Q: The target is the Cupin 2 conserved barrel domain protein from Peptoniphilaceae.

Target sequence: MEVFNLFDHIRFSDLEEVEEGIFENEKVRALRTMSLNQVTDFMIQDEDEFVILMDGFASIETESEIVRMKKGDFLFIPKGLRHRVIDQDKALWFCLFVK

Starting minibinder: DAFAEFLEKIVKRYGKDNELMRKFYKNAVRHIDLLRIALWKGEEYSERFARLAKRYFNKIYKYIAEKDKPEIKKDFDELMEELTKPR

Backbone model:
Amino acid sequence: MEVFNLFDHIRFSDLEEVEEGIFENEKVRALRTMSLNQVTDFMIQDEDEFVILMDGFASIETESEIVRMKKGDFLFIPKGLRHRVIDQDKALWFCLFVK
Amino acid sequence: DAFAEFLEKIVKRYGKDNELMRKFYKNAVRHIDLLRIALWKGEEYSERFARLAKRYFNKIYKYIAEKDKPEIKKDFDELMEELTKPR
Repeated sequence: MEVFNLFDHIRFSDLEEVEEGIFENEKVRALRTMSLNQVTDFMIQDEDEFVILMDGFASIETESEIVRMKKGDFLFIPKGLRHRVIDQDKALWFCLFVK
Repeated sequence: DAFAEFLEKIVKRYGKDNELMRKFYKNAVRHIDLLRIALWKGEEYSERFARLAKRYFNKIYKYIAEKDKPEIKKDFDELMEELTKPR
């Protein structure tokens, strides 16, 4: 078993979000995302996603709402939901995709 | 629209083979779009989007020819002032 600490070696880029894989098997994919202030493209995913905002702040925009998130907030993003991430400030994400 | 066209002209002139400049351009445009939405909705965080748009404009700005910088800076400031002007 390997320990990964989400708060170790945090780094941010002015160019893009920084993504790092943590764990993957046939059932799940886990990654860390670090975003200084990036606005993502709108995306539609074919996997369910569970996210936790570990630090910083961010908002998730869908076609019908903007969900504001603060440190410690958990959110479920169902597959097929068109969304993007906006208004990030040194956002540290844990992201789990369910296959 | 006028803001996006302004930035696009700069990127077309100076950014053809500069992937870093094009990424900074994309980030500037994205924050200007969010600023417009926030101002239209009367949302408090619009000052943050204005600062971030300026941040990414300043990163594009270093690729501009020195002779063009004063006019481009003036044009940027005028567009930002018009976008954020109270009504």

A: Every structure and change in binding here is predicted, not measured.

Q: Trial 1 puts phenylalanine in place of the binder's Leu34, arginine in place of Tyr45 and methionine in place of Arg55. Claim: it binds better. Agree or disagree?

A: Disagree; predicted binding is far worse. Originally, these positions touch target Val39 and Ile86, Arg68, and Asp14, respectively. The variant has no reliable placement, leaving the cause unclear.

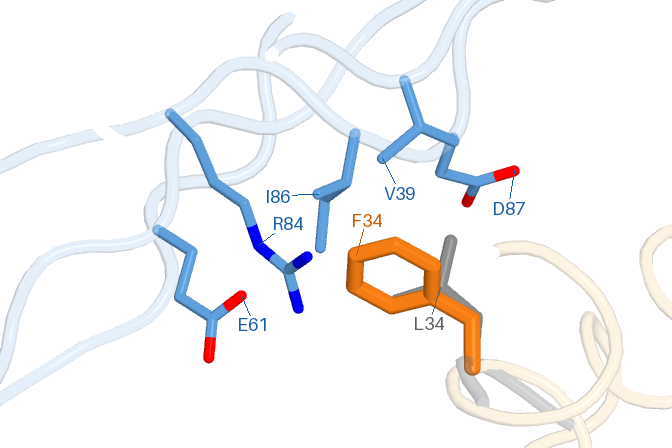
Phenylalanine (orange) in place of Leu34 (gray), overlaid on the earlier pose, with target Val39 and Ile86 (blue). Throughout, dashed lines are the polar contacts of just the one model drawn; only those that persist from model to model count as bonds in the text.

Q: Trial 2 puts tyrosine in place of both Phe24 and Phe49, and glutamine in place of Asn27. Does that improve, impair or maintain binding?

A: It likely improves greatly, becoming the running best. Tyr49's hydroxyl suits target Asp87, adding a hydrogen bond. Position 27 trades hydrogen bonds with target Asp14 and Gln38 for one to Val39's backbone, while Tyr24 preserves packing. No mutation earns sole credit.

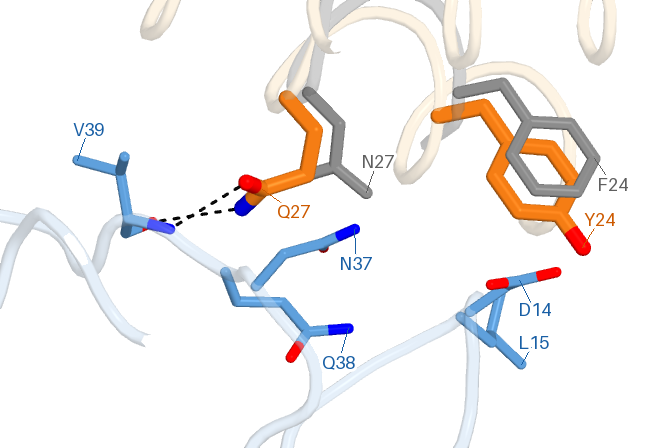
Glutamine in place of Asn27 and tyrosine in place of Phe24, with target Asp14, Leu15 and Val39.

Q: Trial 3 puts arginine in place of Lys23, methionine in place of Arg30 and asparagine in place of Leu34. True or false: binding weakens.

A: True, sharply, in the prediction. No convincing complex emerges. Methionine cannot keep Arg30's salt bridge to target Asp41, and polar asparagine probably suits target Val39 and Ile86 poorly.

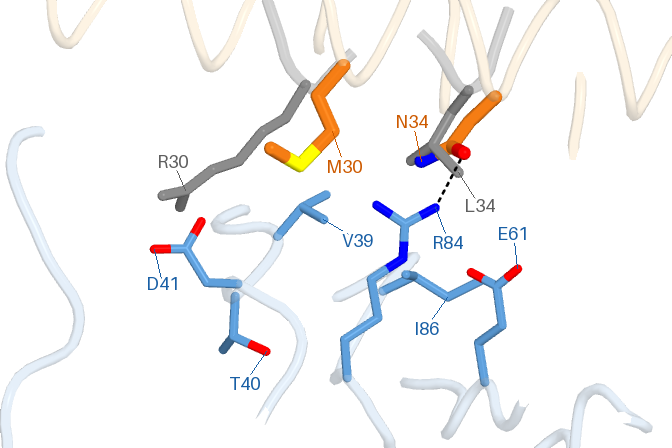
Methionine in place of Arg30 and asparagine in place of Leu34, with target Val39, Asp41 and Ile86.

Q: Would trial 4, asparagine in place of Asp1 and lysine in place of Leu20, raise or lower binding?

A: Raise it, the prediction says, so both carry forward. Position 1 makes no lasting contact, and lysine, like leucine, rests against target Leu15. Contacts don't explain the gain; added positive charge may suit this acidic surface.

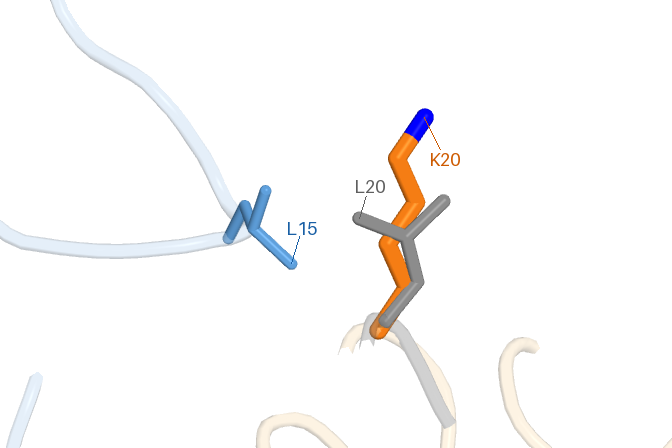
Lysine in place of Leu20, with target Leu15.

Q: Trial 5 puts alanine in place of Lys20 and arginine in place of both Lys23 and Tyr56. Tighter or looser?

A: Looser, as modelled. Alanine scarcely reaches target Leu15, while Arg23 preserves the salt bridge to target Glu16. Arg56 still hydrogen-bonds to target Asp14 and Asn37 but loses the ring's packing.

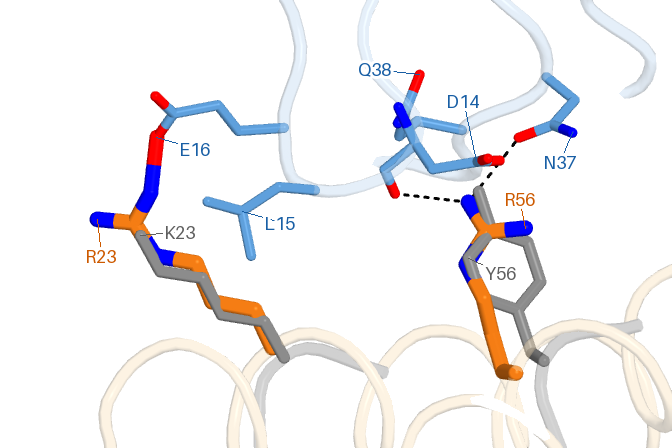
Arginine in place of Tyr56 and Lys23, with target Asp14, Glu16 and Asn37.

Q: Trial 6 puts isoleucine in place of Arg30, asparagine in place of Tyr49 and valine in place of Tyr56. Stronger binder or weaker?

A: Predicted far weaker, without a dependable pose. The shorter replacements probably cannot maintain the bonds to target Asp41, Asp87 and Asn37.

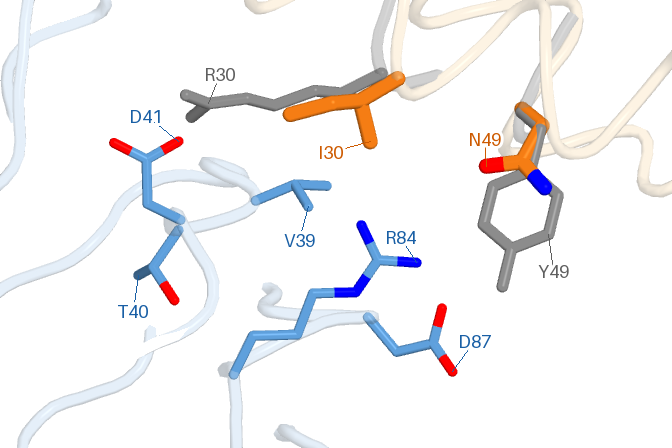
Isoleucine in place of Arg30 and asparagine in place of Tyr49, overlaid on the earlier pose, with target Asp41 and Asp87.

Q: Trial 7 puts lysine in place of Leu52, threonine in place of Tyr56 and arginine in place of Lys59. Claim: it beats the running best. Agree?

A: Disagree; computed binding is far worse. Lys52 gains salt bridges to target Asp87 and Asp89, and Arg59 keeps one to Asp14. These apparently cannot offset losing Tyr56's network and Tyr49's hydrogen bond.

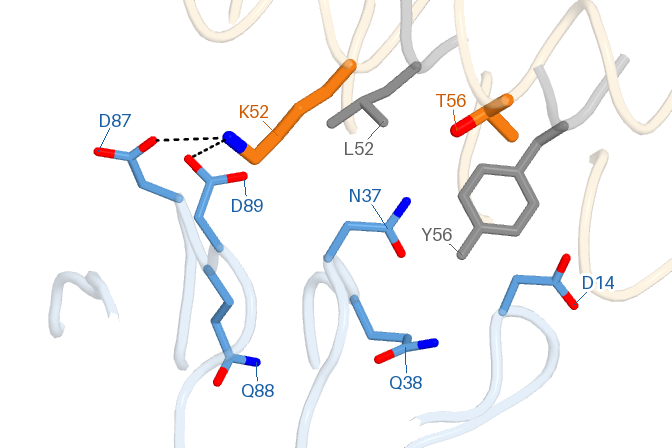
Lysine in place of Leu52 and threonine in place of Tyr56, with target Asn37, Asp87 and Asp89.

Q: Estimate the effect of trial 8: serine in place of Gln27 and threonine in place of Tyr49.

A: It is expected to impair binding. Ser27 bonds to target Gln38 instead of Val39's backbone, and Thr49 only grazes target Asp87. Reach may matter at either position.

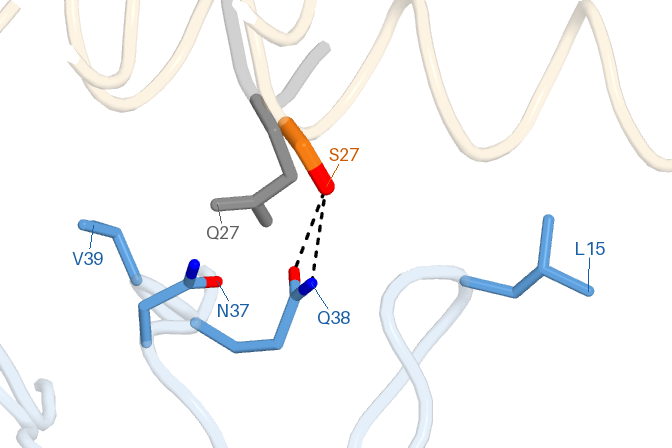
Serine in place of Gln27, with target Gln38 and Val39.

Q: Trial 9 puts glutamate in place of Gln27, methionine in place of Arg30 and phenylalanine in place of Tyr56. True or false: binding suffers.

A: True; predicted binding falls steeply, and the pose is uncertain. Losing Arg30's charge beside target Asp41, or Tyr56's hydroxyl beside target Asn37, could contribute.

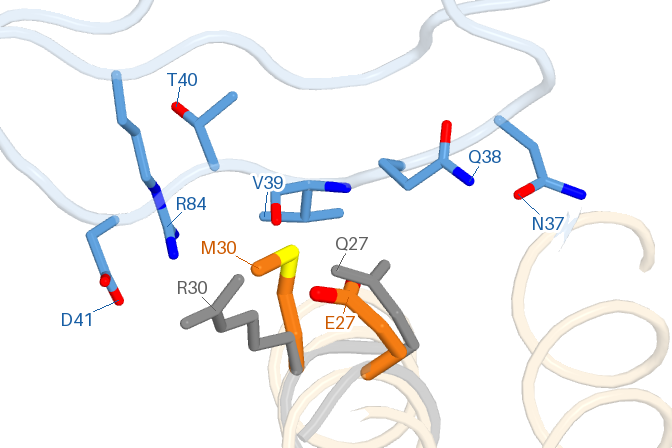
Methionine in place of Arg30 and glutamate in place of Gln27, overlaid on the earlier pose, with target Val39 and Asp41.

Q: Would trial 10, isoleucine in place of Lys20 and serine in place of Tyr56, raise or lower binding?

A: Lower it, by prediction. Isoleucine still meets target Leu15, but serine loses hold of Asp14 and Asn37. Binder Tyr24 and His31 also lose hydrogen bonds, suggesting Tyr56 steadies its neighbours.

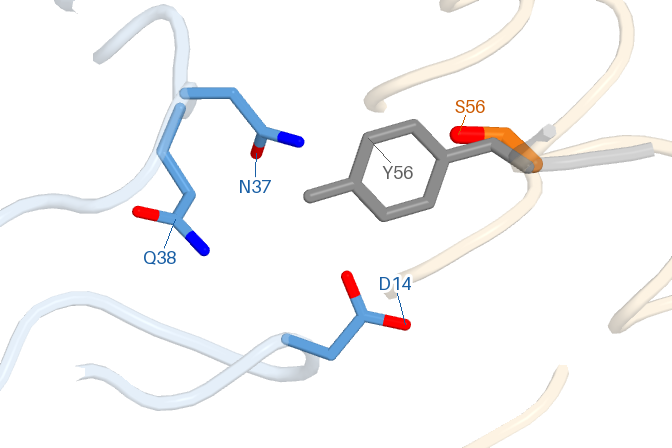
Serine in place of Tyr56, with target Asp14 and Asn37.

Q: Trial 11 puts methionine in place of His31, lysine in place of Arg55 and proline in place of Lys62. Tighter or looser?

A: Modelled binding is looser. Lys55 pairs with target Asp14, but His31's hydrogen bond to target Asn37's backbone disappears. Proline, though making no steady target contact, may disturb its helix.

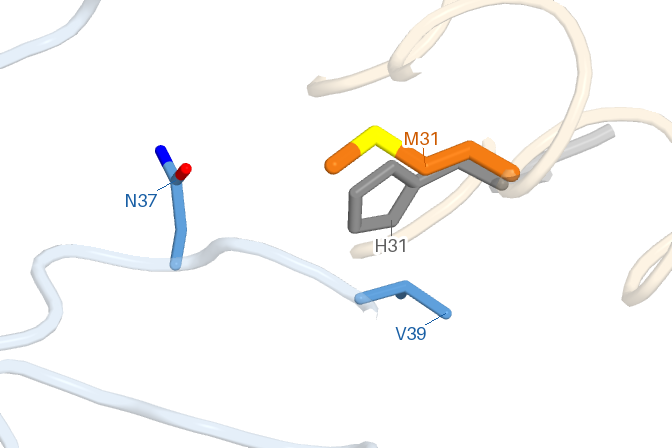
Methionine in place of His31, with target Asn37 and Val39.

Q: Which describes trial 12, tryptophan in place of Lys20 and tyrosine in place of His31: stronger or weaker?

A: Weaker, as computed. Tyr31 preserves histidine's contacts, but Trp20 hardly touches target Leu15, and binder Leu34 leaves target Ile86. The larger rings may fit less well.

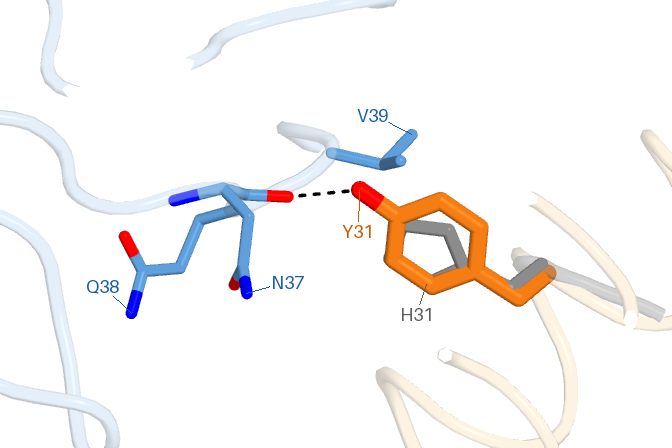
Tyrosine in place of His31, with target Asn37 and Val39.

Q: Trial 13 puts phenylalanine in place of His31 and glycine in place of Leu34. Claim: binding improves. Agree?

A: Disagree; it is predicted to be much worse. Phenylalanine cannot hydrogen-bond to target Asn37, and glycine removes the hydrophobic side chain covering target Val39 and Ile86.

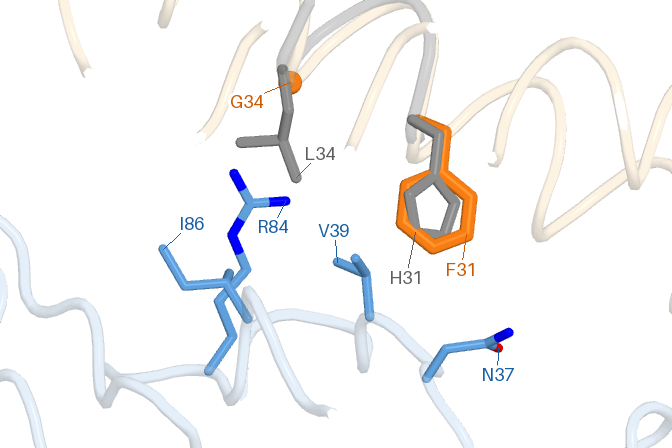
Phenylalanine in place of His31 and glycine in place of Leu34, with target Asn37, Val39 and Ile86.

Q: Estimate trial 14: glutamate in place of Gln27, isoleucine in place of Arg30 and tryptophan in place of Tyr45.

A: Expected binding is severely impaired. Glu27 retains glutamine's contacts and Trp45 reaches target Arg68 and Asp87. However, Arg30's bonds to target Asp41 and Val39's backbone vanish, and the binder shifts.

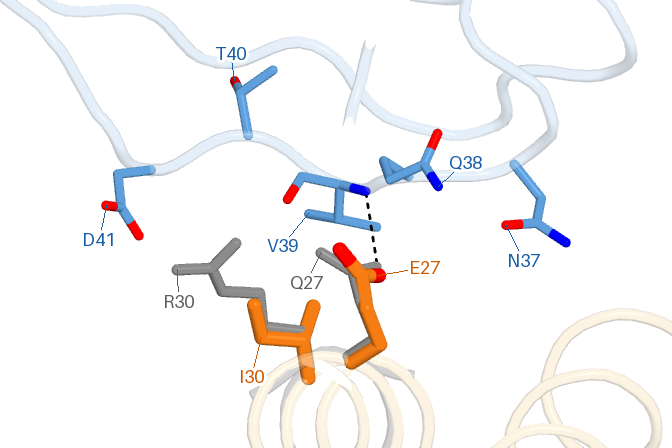
Glutamate in place of Gln27 and isoleucine in place of Arg30, with target Val39 and Asp41.

Q: Trial 15 puts glutamate in place of Gln27, proline in place of Tyr45 and asparagine in place of Tyr49. True or false: it trails the running best.

A: True, by a wide predicted margin, with no trustworthy pose. Proline may distort the helix, asparagine may fall short of target Asp87, and glutamate brings negative charge toward an acidic surface.

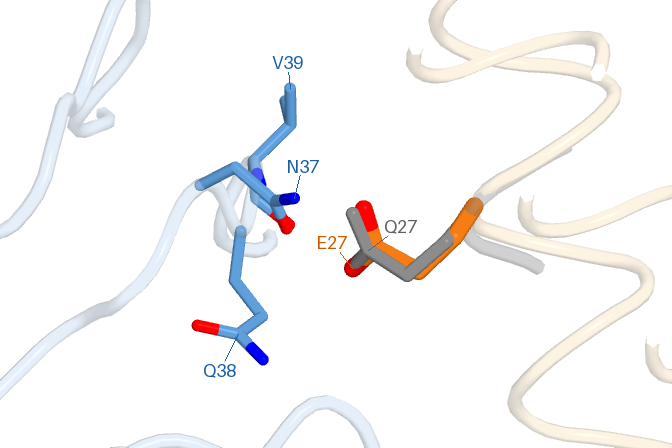
Glutamate in place of Gln27, overlaid on the earlier pose, with target Gln38 and Val39.

Q: Would trial 16, leucine in place of Gln27 and histidine in place of Tyr56, raise or lower binding?

A: Lower it greatly, as modelled. Leucine cannot hydrogen-bond to target Val39's backbone, and histidine merely brushes target Asp14 and Asn37. The binder moves, and neighbouring contacts break.

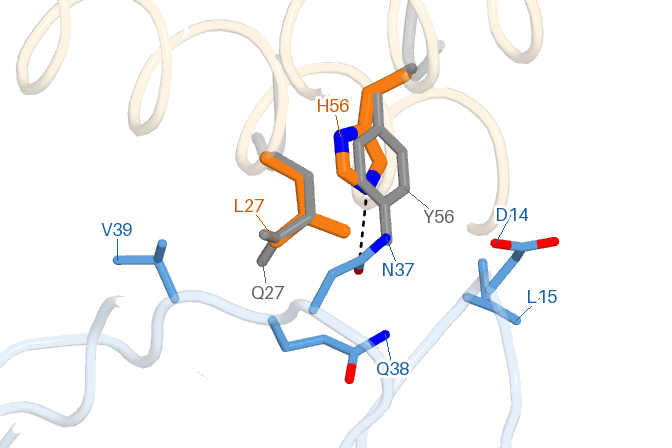
Leucine in place of Gln27 and histidine in place of Tyr56, with target Asp14, Asn37 and Val39.

Q: Trial 17 puts leucine in place of Lys20 and phenylalanine in place of Leu52. Tighter or looser?

A: Predicted far looser. Packing against target Leu15 and Asn37 persists, and Phe52 also meets target Asp89, so contacts don't explain it. Lost charge or added bulk might.

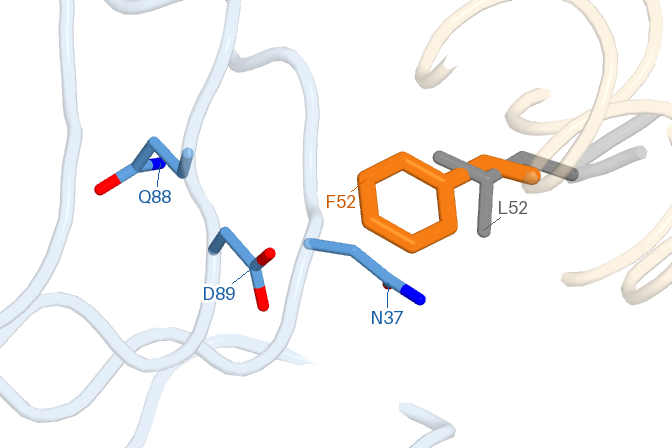
Phenylalanine in place of Leu52, with target Asn37 and Asp89.

Q: Trial 18 puts glutamate in place of Lys20, glutamine in place of Lys26 and phenylalanine in place of Tyr49. Stronger or weaker?

A: Computed binding is weaker. Phe49 lies against target Asp87 without tyrosine's hydrogen bond. Contacts at binder positions 20 and 26 are unchanged, though their lost positive charge may matter.

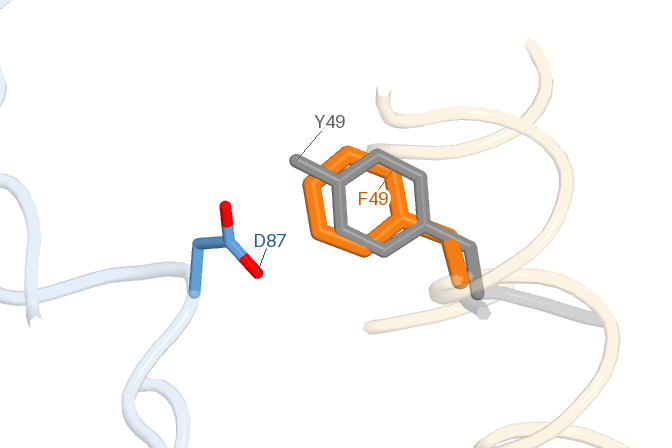
Phenylalanine in place of Tyr49, with target Asp87.

Q: Which design is best overall?

A: Trial 4's, predicted to bind far better than the start, with a confidently modelled interface. It carries Asn1, Lys20, Tyr24, Gln27 and Tyr49.

Final sequence: NAFAEFLEKIVKRYGKDNEKMRKYYKQAVRHIDLLRIALWKGEEYSERYARLAKRYFNKIYKYIAEKDKPEIKKDFDELMEELTKPR

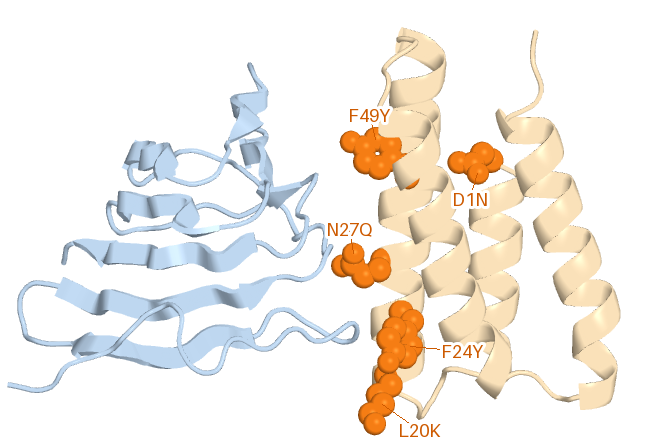
The final complex, target pale blue and binder pale orange, with changed side chains as orange spheres.

Q: What does this target want from a binder?

A: The predictions favor long hydrogen-bonding side chains reaching its loops: binder Tyr56 to target Asp14 and Asn37, Tyr24 to Asp14, Tyr49 to Asp87, and Gln27 and His31 to the backbones of Val39 and Asn37.

They also favor positive binder residues Lys23, Arg30, Arg48 and Lys59 opposite target Glu16, Asp41, Asp89 and Asp14, respectively. Aliphatic packing completes the fit: binder Leu34 on target Val39 and Ile86, Leu52 on Asn37, and Lys20's stem on Leu15.

Because mutations come in groups, individual roles remain inferences. Still, the predictions argue against replacing Tyr56, Arg30 or Leu34, removing Tyr49's hydroxyl, adding negative charge or putting proline in helices.